Side-chain replacements in a nanobody against a bacterial thioesterase domain

The target was a bacterial thioesterase domain-containing protein, of which the sequence here may represent a single domain. The site was a patch of its surface where strands, loops and helices meet, offering charged side chains, small nonpolar ones and exposed backbone. All structures and outcomes here came from a structural model and, though plausible, were never checked by experiment.

Target sequence: MDYLENARRIFKEDYFATEAAGIVIDEVEPGYAKCTMPLGKIHKNAAGNVMGGAVFTLADFAFGVAANTEERVSTVSLTSEIRFIGFSKGSVLTAEARRIREGKSVAFYDVEVCDDLGTVVAKVAMTGARKVFQA

Starting nanobody (VHH): QVQLQESGGGLVQPGGSLRLSCTASESTDDIHLMGWYRQISGKERELVARIYNSNGRIDYSDSVKGRFTITRDNTKNTVYLQMNSLKRGDTAVYYCNALELLKKGTDWIWGQGTQVTVSS

Co-folded model of the target and the binder:
Amino acid sequence: MDYLENARRIFKEDYFATEAAGIVIDEVEPGYAKCTMPLGKIHKNAAGNVMGGAVFTLADFAFGVAANTEERVSTVSLTSEIRFIGFSKGSVLTAEARRIREGKSVAFYDVEVCDDLGTVVAKVAMTGARKVFQA
Amino acid sequence: QVQLQESGGGLVQPGGSLRLSCTASESTDDIHLMGWYRQISGKERELVARIYNSNGRIDYSDSVKGRFTITRDNTKNTVYLQMNSLKRGDTAVYYCNALELLKKGTDWIWGQGTQVTVSS
Repeated sequence: MDYLENARRIFKEDYFATEAAGIVIDEVEPGYAKCTMPLGKIHKNAAGNVMGGAVFTLADFAFGVAANTEERVSTVSLTSEIRFIGFSKGSVLTAEARRIREGKSVAFYDVEVCDDLGTVVAKVAMTGARKVFQA
Repeated sequence: QVQLQESGGGLVQPGGSLRLSCTASESTDDIHLMGWYRQISGKERELVARIYNSNGRIDYSDSVKGRFTITRDNTKNTVYLQMNSLKRGDTAVYYCNALELLKKGTDWIWGQGTQVTVSS
């Protein structure tokens, strides 16, 4: 199965992430995703720093991609805790979402956001609500 | 693999204009964005302008906003940078770049660069 091709086709219509924030999907496997967000003015706050909401958008999108690799599974965010660790002076952010544990109805993920200069920008703890559908 | 070919650099007087072109060697269907960076002597590369393939959104650096215009011709796989009201501070090597979506991952692609010199 080509998880990356499927994710790019399916998540193309997450327009806030893909068109407004400009996020692209780099890598996808069950329980893992890597996504990239080139930074522009739209991502900056009035002080010229990367806006926290843009960082979270990237992390949340990467979580959604990593947690929704199976046709008959829908996983949505239930809770998220973001810690903003460092200020980026880079030009690109990358998020890596990794599954920690998955049960029938709940899944736990970590997402780390770094920039192209090696700055750890944020760490996010995600809990997802999981549903499995029958054909 | 996509390759980028720039043209249009040169010598111009302050207040003058130049138009840079960048042509992709293949269809831009798998290109997320194309744009221009520049490197002023003694400084790091900085974003000048870029255009997103999916919706046509454009980012400009503050230093060029209102003076430079980026446009895209999808039929020729080409982006243009119209540079008006040029200043001596715009002297730099201008690089075309693109973010290509690959079957595995993504890749930043850079052109060879074209020199723009603003001098009287």

Residues are numbered sequentially along each chain, not by an antibody scheme. At the start, the binder's CDR1 loop lay against target G22, V24 and P38, and CDR2 hydrogen-bonded to the backbone of target E19, A20 and L39. CDR3 reached target R8, V24, D26, P38 and V92, while two framework residues sat near target K41. A script chose the replacements, all in the binder. Each design was built on and compared with the incumbent, the best design up to that point.

Design 1. N55Y + L102F put aromatic rings into two loops. In CDR2, N55 had rested against target E19 and hydrogen-bonded to its backbone. In CDR3, L102 had used its own backbone to bond to target R8. Predicted binding was far weaker, and the starting design remained the incumbent. The model could not place the binder with confidence, so there were no new contacts to read. Either ring may have been too bulky, but this pair alone could not show which.

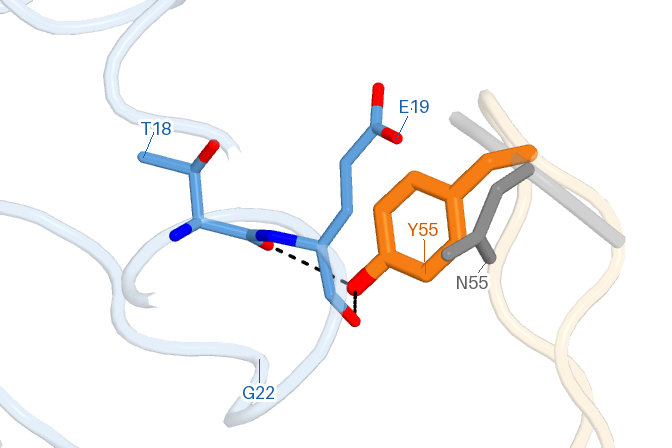
N55Y near target T18, E19 and G22, with the old side chain gray, the new one orange and target residues blue. Throughout, dashed lines are the polar contacts of just the one model drawn; only those that persist from model to model count as bonds in the text.

Design 2. L101E replaced a CDR3 leucine that had lain against target R8 and V24. The design ranked far worse and was dropped, with no dependable binding pose. Glutamate might have seemed a natural partner for arginine, but the position also faced a valine. Pressing a charge against nonpolar surface strips it of water, which probably cost more than any attraction to R8 could repay.

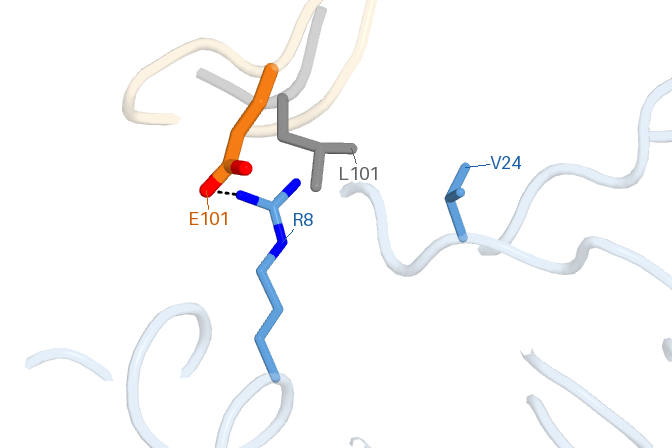
L101E with target R8 and V24.

Design 3. N55Y, this time alone, replaced the asparagine that had touched target E19 and bonded to its backbone. The modelled interaction got weaker, and the incumbent stayed. The binder's position was again uncertain. A small amide can approach a backbone closely, where tyrosine may not have fitted. The loss was smaller than in design 1, suggesting that L102F had added to the cost there.

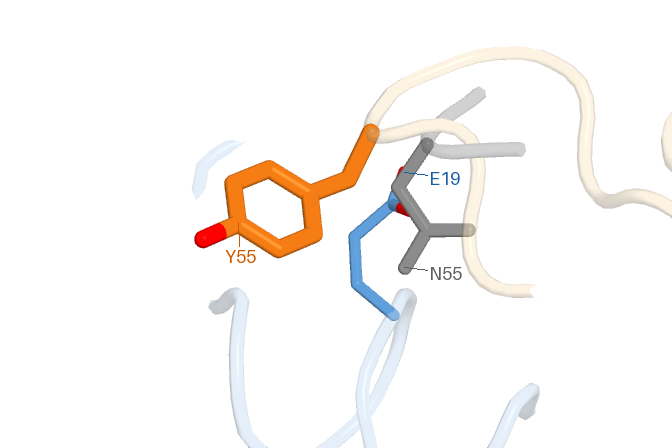
N55Y beside target E19.

Design 4. R57G + L102F removed a CDR2 side chain and enlarged one in CDR3. R57 had hydrogen-bonded to the backbone of target E19 and A20, and the backbone of L102 to target R8. The pair was expected to hurt greatly and was discarded. No reliable pose emerged. Glycine has none of arginine's reach or side-chain donors, and it loosens a loop, but its effect could not be separated from that of L102F.

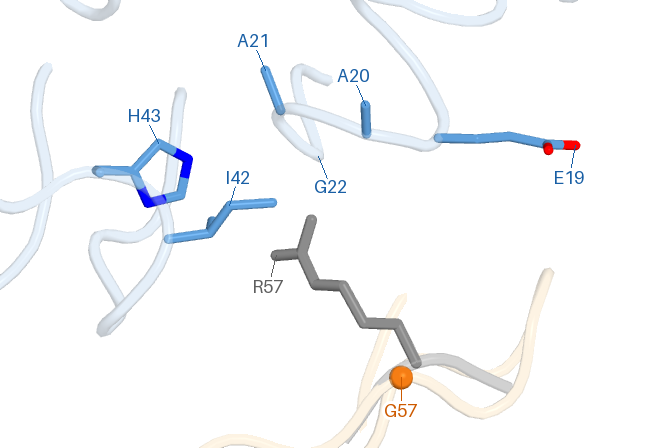
R57G with target E19, A20, A21 and G22 among the residues drawn.

Design 5. L33F + R50K altered two residues facing the same stretch of target. L33, in CDR1, had sat against target P38, and R50, in CDR2, had bonded to the backbone of target L39. This design ranked far below the incumbent and was not kept. Its docking was too uncertain to interpret. Phenylalanine needs more room than leucine, while lysine keeps arginine's charge but lacks its broad, flat group of donors. Either difference could have mattered.

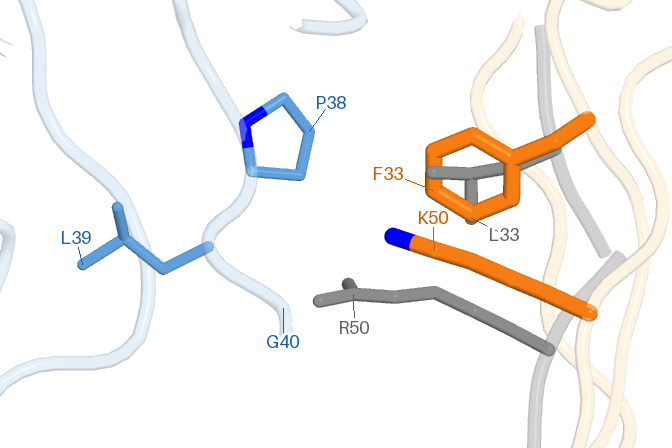
L33F + R50K near target P38, L39 and G40.

Design 6. H32S shortened a CDR1 residue that had covered target G22 and V24 and hydrogen-bonded to the G22 backbone. Predicted binding became much weaker, leaving the incumbent in place. The model found no convincing arrangement of the two proteins. Serine can form hydrogen bonds, but it was probably too short to reach the same partner or cover the surface as a ring did.

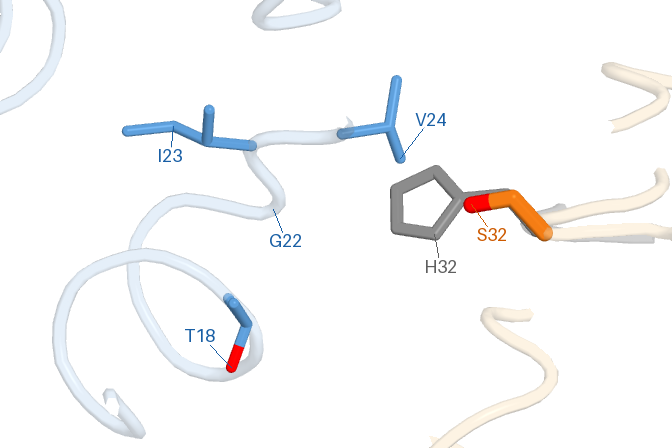
H32S with target T18, G22, I23 and V24.

Design 7. L33Y replaced the leucine lying against target P38. The modelled interaction got far weaker, and the replacement was set aside. No trustworthy pose was obtained. Aromatic rings often stack well on proline, yet both designs with a ring at this position had fared badly. The space may have suited only something closer to leucine in size and shape.

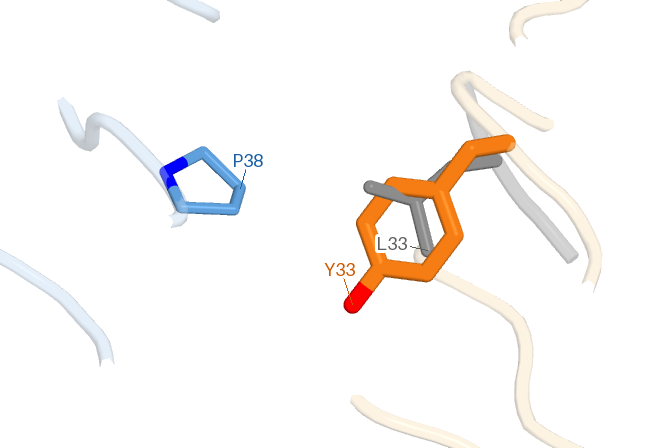
L33Y next to target P38.

Design 8. L101I exchanged the leucine touching target R8 and V24 for its isomer. The design ranked worse, so the starting sequence was still the incumbent. The binder could not be positioned reliably. Isoleucine is similarly nonpolar but branches nearer the backbone, which may have altered the fit or the shape of CDR3 in this sequence.

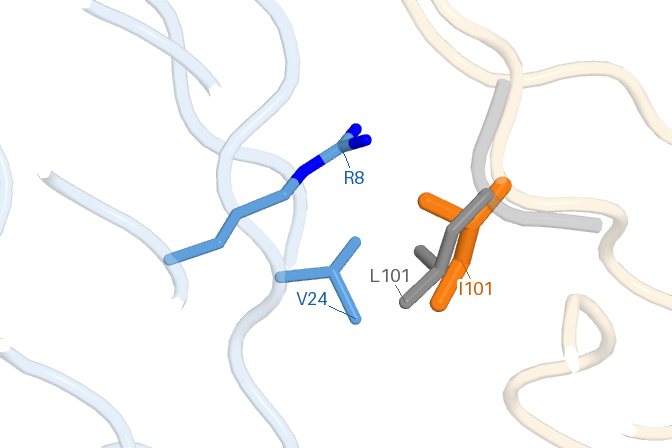
L101I with target R8 and V24.

Design 9. H32Y changed the histidine that had lain over target G22 and V24 and bonded to the G22 backbone. Predicted binding was stronger, and this design became the incumbent. Y32 kept the same contacts, while the interface changed elsewhere. Binder framework residue Y37 now touched and hydrogen-bonded to target S91, and binder R50 settled against target P38. In exchange, binder N55 stopped pressing on target E19, binder L101 left target R8, and the salt bridge from binder D62 to target K41 disappeared. Together with H32S, this suggested that the position needed a polar group carried on a ring, and that the larger ring seated the binder a little differently.

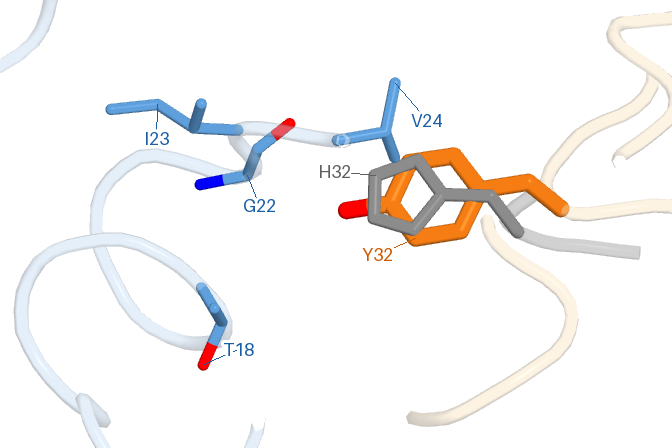
H32Y with target T18, G22, I23 and V24.

Design 10. L101I was applied to the Y32 incumbent, in which the leucine touched only target V24. It was expected to hurt badly and was not carried forward. The model gave no firm placement for the binder. Losing the contact with target R8 had apparently not made this position any more tolerant.

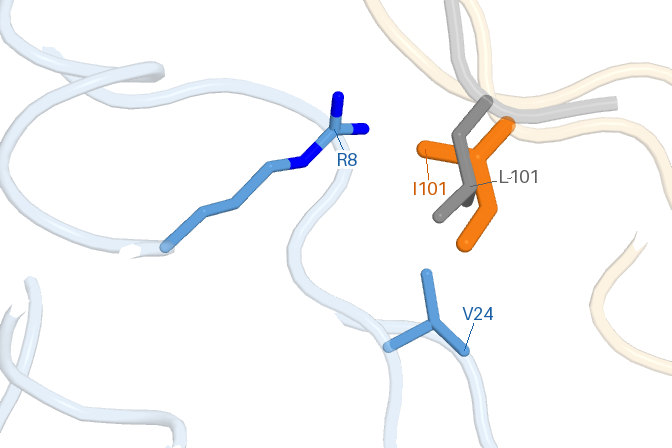
L101I in the Y32 design, with target R8 and V24.

Design 11. D30N neutralized a CDR1 aspartate that had made no consistent contact with the target. The design ranked far worse, and the incumbent held. Its pose was unreliable, and the contacts did not explain the loss. The aspartate may have supported the shape of its loop or contributed through its charge.

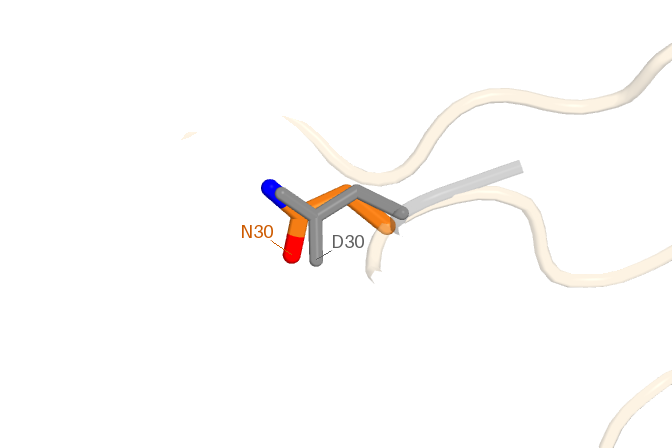
D30N, with no target residue close enough to be drawn.

Design 12. Y52F removed the hydroxyl from a CDR2 tyrosine that had only grazed target P38. The modelled interaction got stronger, making this the new incumbent. F52 now lay properly against P38. Binder R57 also gained a hydrogen bond to the P38 backbone and gave up the one to target A20. Without a hydroxyl needing space and a polar partner, the ring could probably move closer to the nonpolar proline.

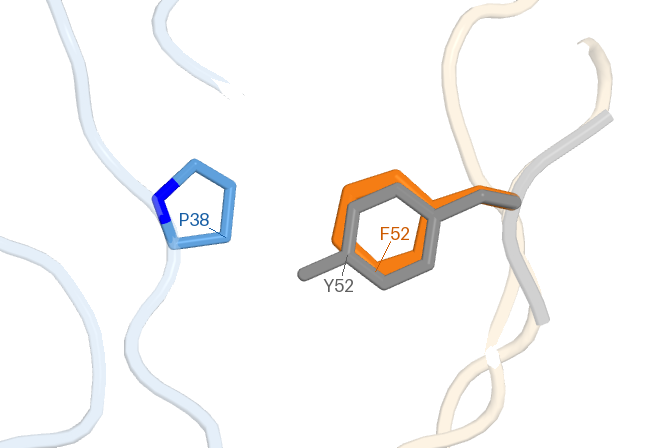
Y52F beside target P38.

Design 13. L101I was made on the incumbent carrying Y32 and F52, where the leucine still rested on target V24. Predicted binding fell sharply, and the design was dropped. Again there was no credible pose. The closer fit around target P38 was evidently not enough to accommodate isoleucine in CDR3.

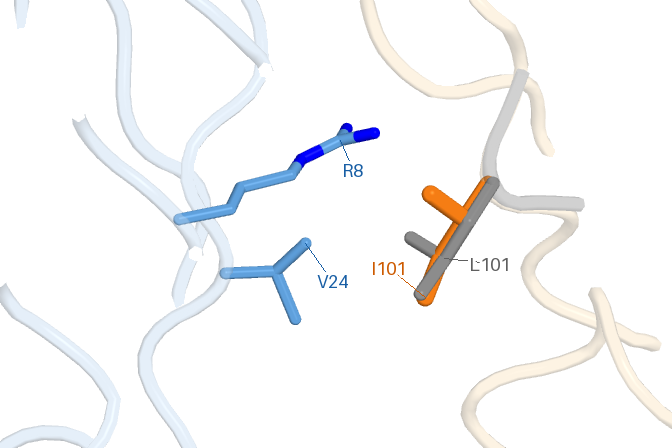
L101I in the Y32 and F52 design, with target R8 and V24.

Design 14. S54K + L101I changed a CDR2 serine with no regular target contact, along with the leucine on target V24. The pair ranked better, and both replacements entered the incumbent. K54 formed a salt bridge with target E19, and I101 took over the contact with V24. Since L101I alone had ranked far worse on the same incumbent, the lysine was the likely source of the gain. Its long, positive side chain could reach an acid that serine could not, perhaps anchoring the binder enough to tolerate isoleucine. S54K was not tested alone, so whether I101 added anything remained unknown.

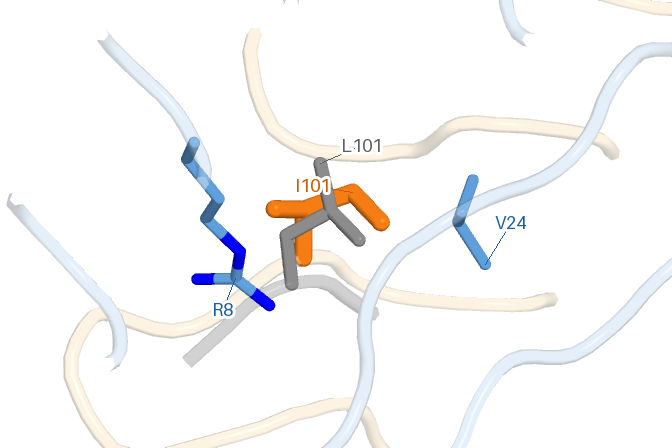
L101I, one of the two replacements, with target R8 and V24.

Design 15. L99A trimmed a CDR3 leucine that had only brushed target V24. Predicted binding was far weaker, and the incumbent was retained. A99 made no lasting target contact, and the binder moved on the target. Binder Y37, L47 and R50 all lost their contacts with target S91. The leucine had probably served as a support, holding CDR3 and its neighbors in place despite touching little of the target itself.

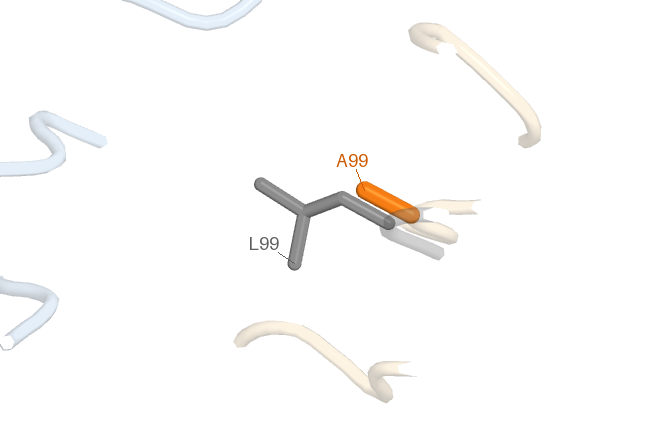
L99A, with the old binder laid onto the new pose and no target residue close enough to be drawn.

Design 16. R57T shortened the CDR2 arginine that had been hydrogen-bonding to the backbone of target P38. The replacement was expected to hurt severely and was rejected. The model could not settle on a pose. Threonine has a hydroxyl but little reach, and it lacks the positive charge. Along with the glycine of design 4, this fitted a need for a long donor at the position.

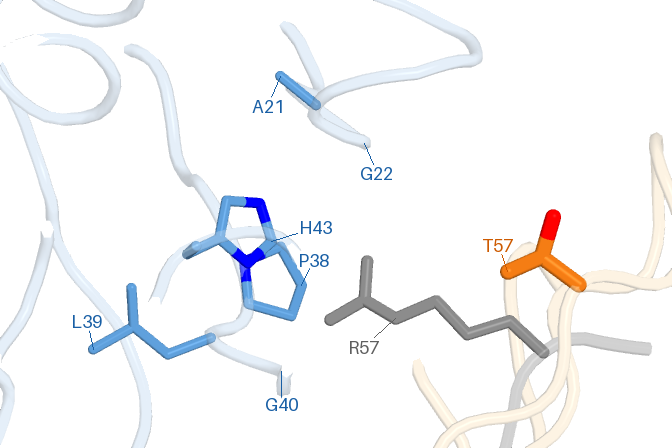
R57T with target G22, P38, L39 and G40 among the residues drawn.

The best design overall was design 14, carrying H32Y + Y52F + S54K + L101I. It ranked far better than the start, and its interface was predicted with confidence.

Final nanobody: QVQLQESGGGLVQPGGSLRLSCTASESTDDIYLMGWYRQISGKERELVARIFNKNGRIDYSDSVKGRFTITRDNTKNTVYLQMNSLKRGDTAVYYCNALEILKKGTDWIWGQGTQVTVSS

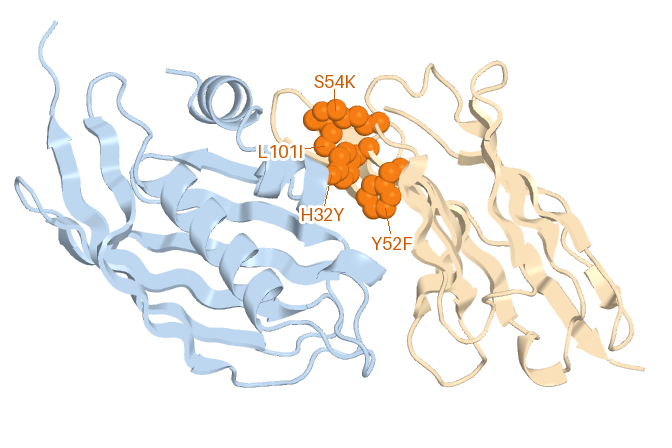
The whole final complex, with the target pale blue, the binder pale orange and the side chains that differ from the start as orange spheres.

For this target, the predictions favored close nonpolar contact combined with hydrogen bonds to exposed backbone. Target G22 and V24 suited a ring with a polar tip at binder position 32, with tyrosine the best of those tried. Target P38 suited leucine at binder 33 and phenylalanine at 52. Long donors, binder R50 and R57, reached the backbone of target P38, L39 and S91, and a lysine at binder 54 paired with target E19. In CDR3, an aliphatic residue at 101 covered target V24: leucine, or isoleucine when accompanied by K54.

The modelled interface also rested on contacts that no replacement probed alone. The backbone of binder L102 and G105 bonded to target R8, binder T106 bonded to target D26, binder W108 lay against target V92, and framework Y37 and L47 met target S91.

The predictions argued against short side chains at binder 32 and 57, tyrosine at 33 or 55, and a negative charge at 101. They also cautioned, less directly, against phenylalanine at 102. Finally, they favored keeping binder D30 and L99, which hardly met the target but were costly to replace.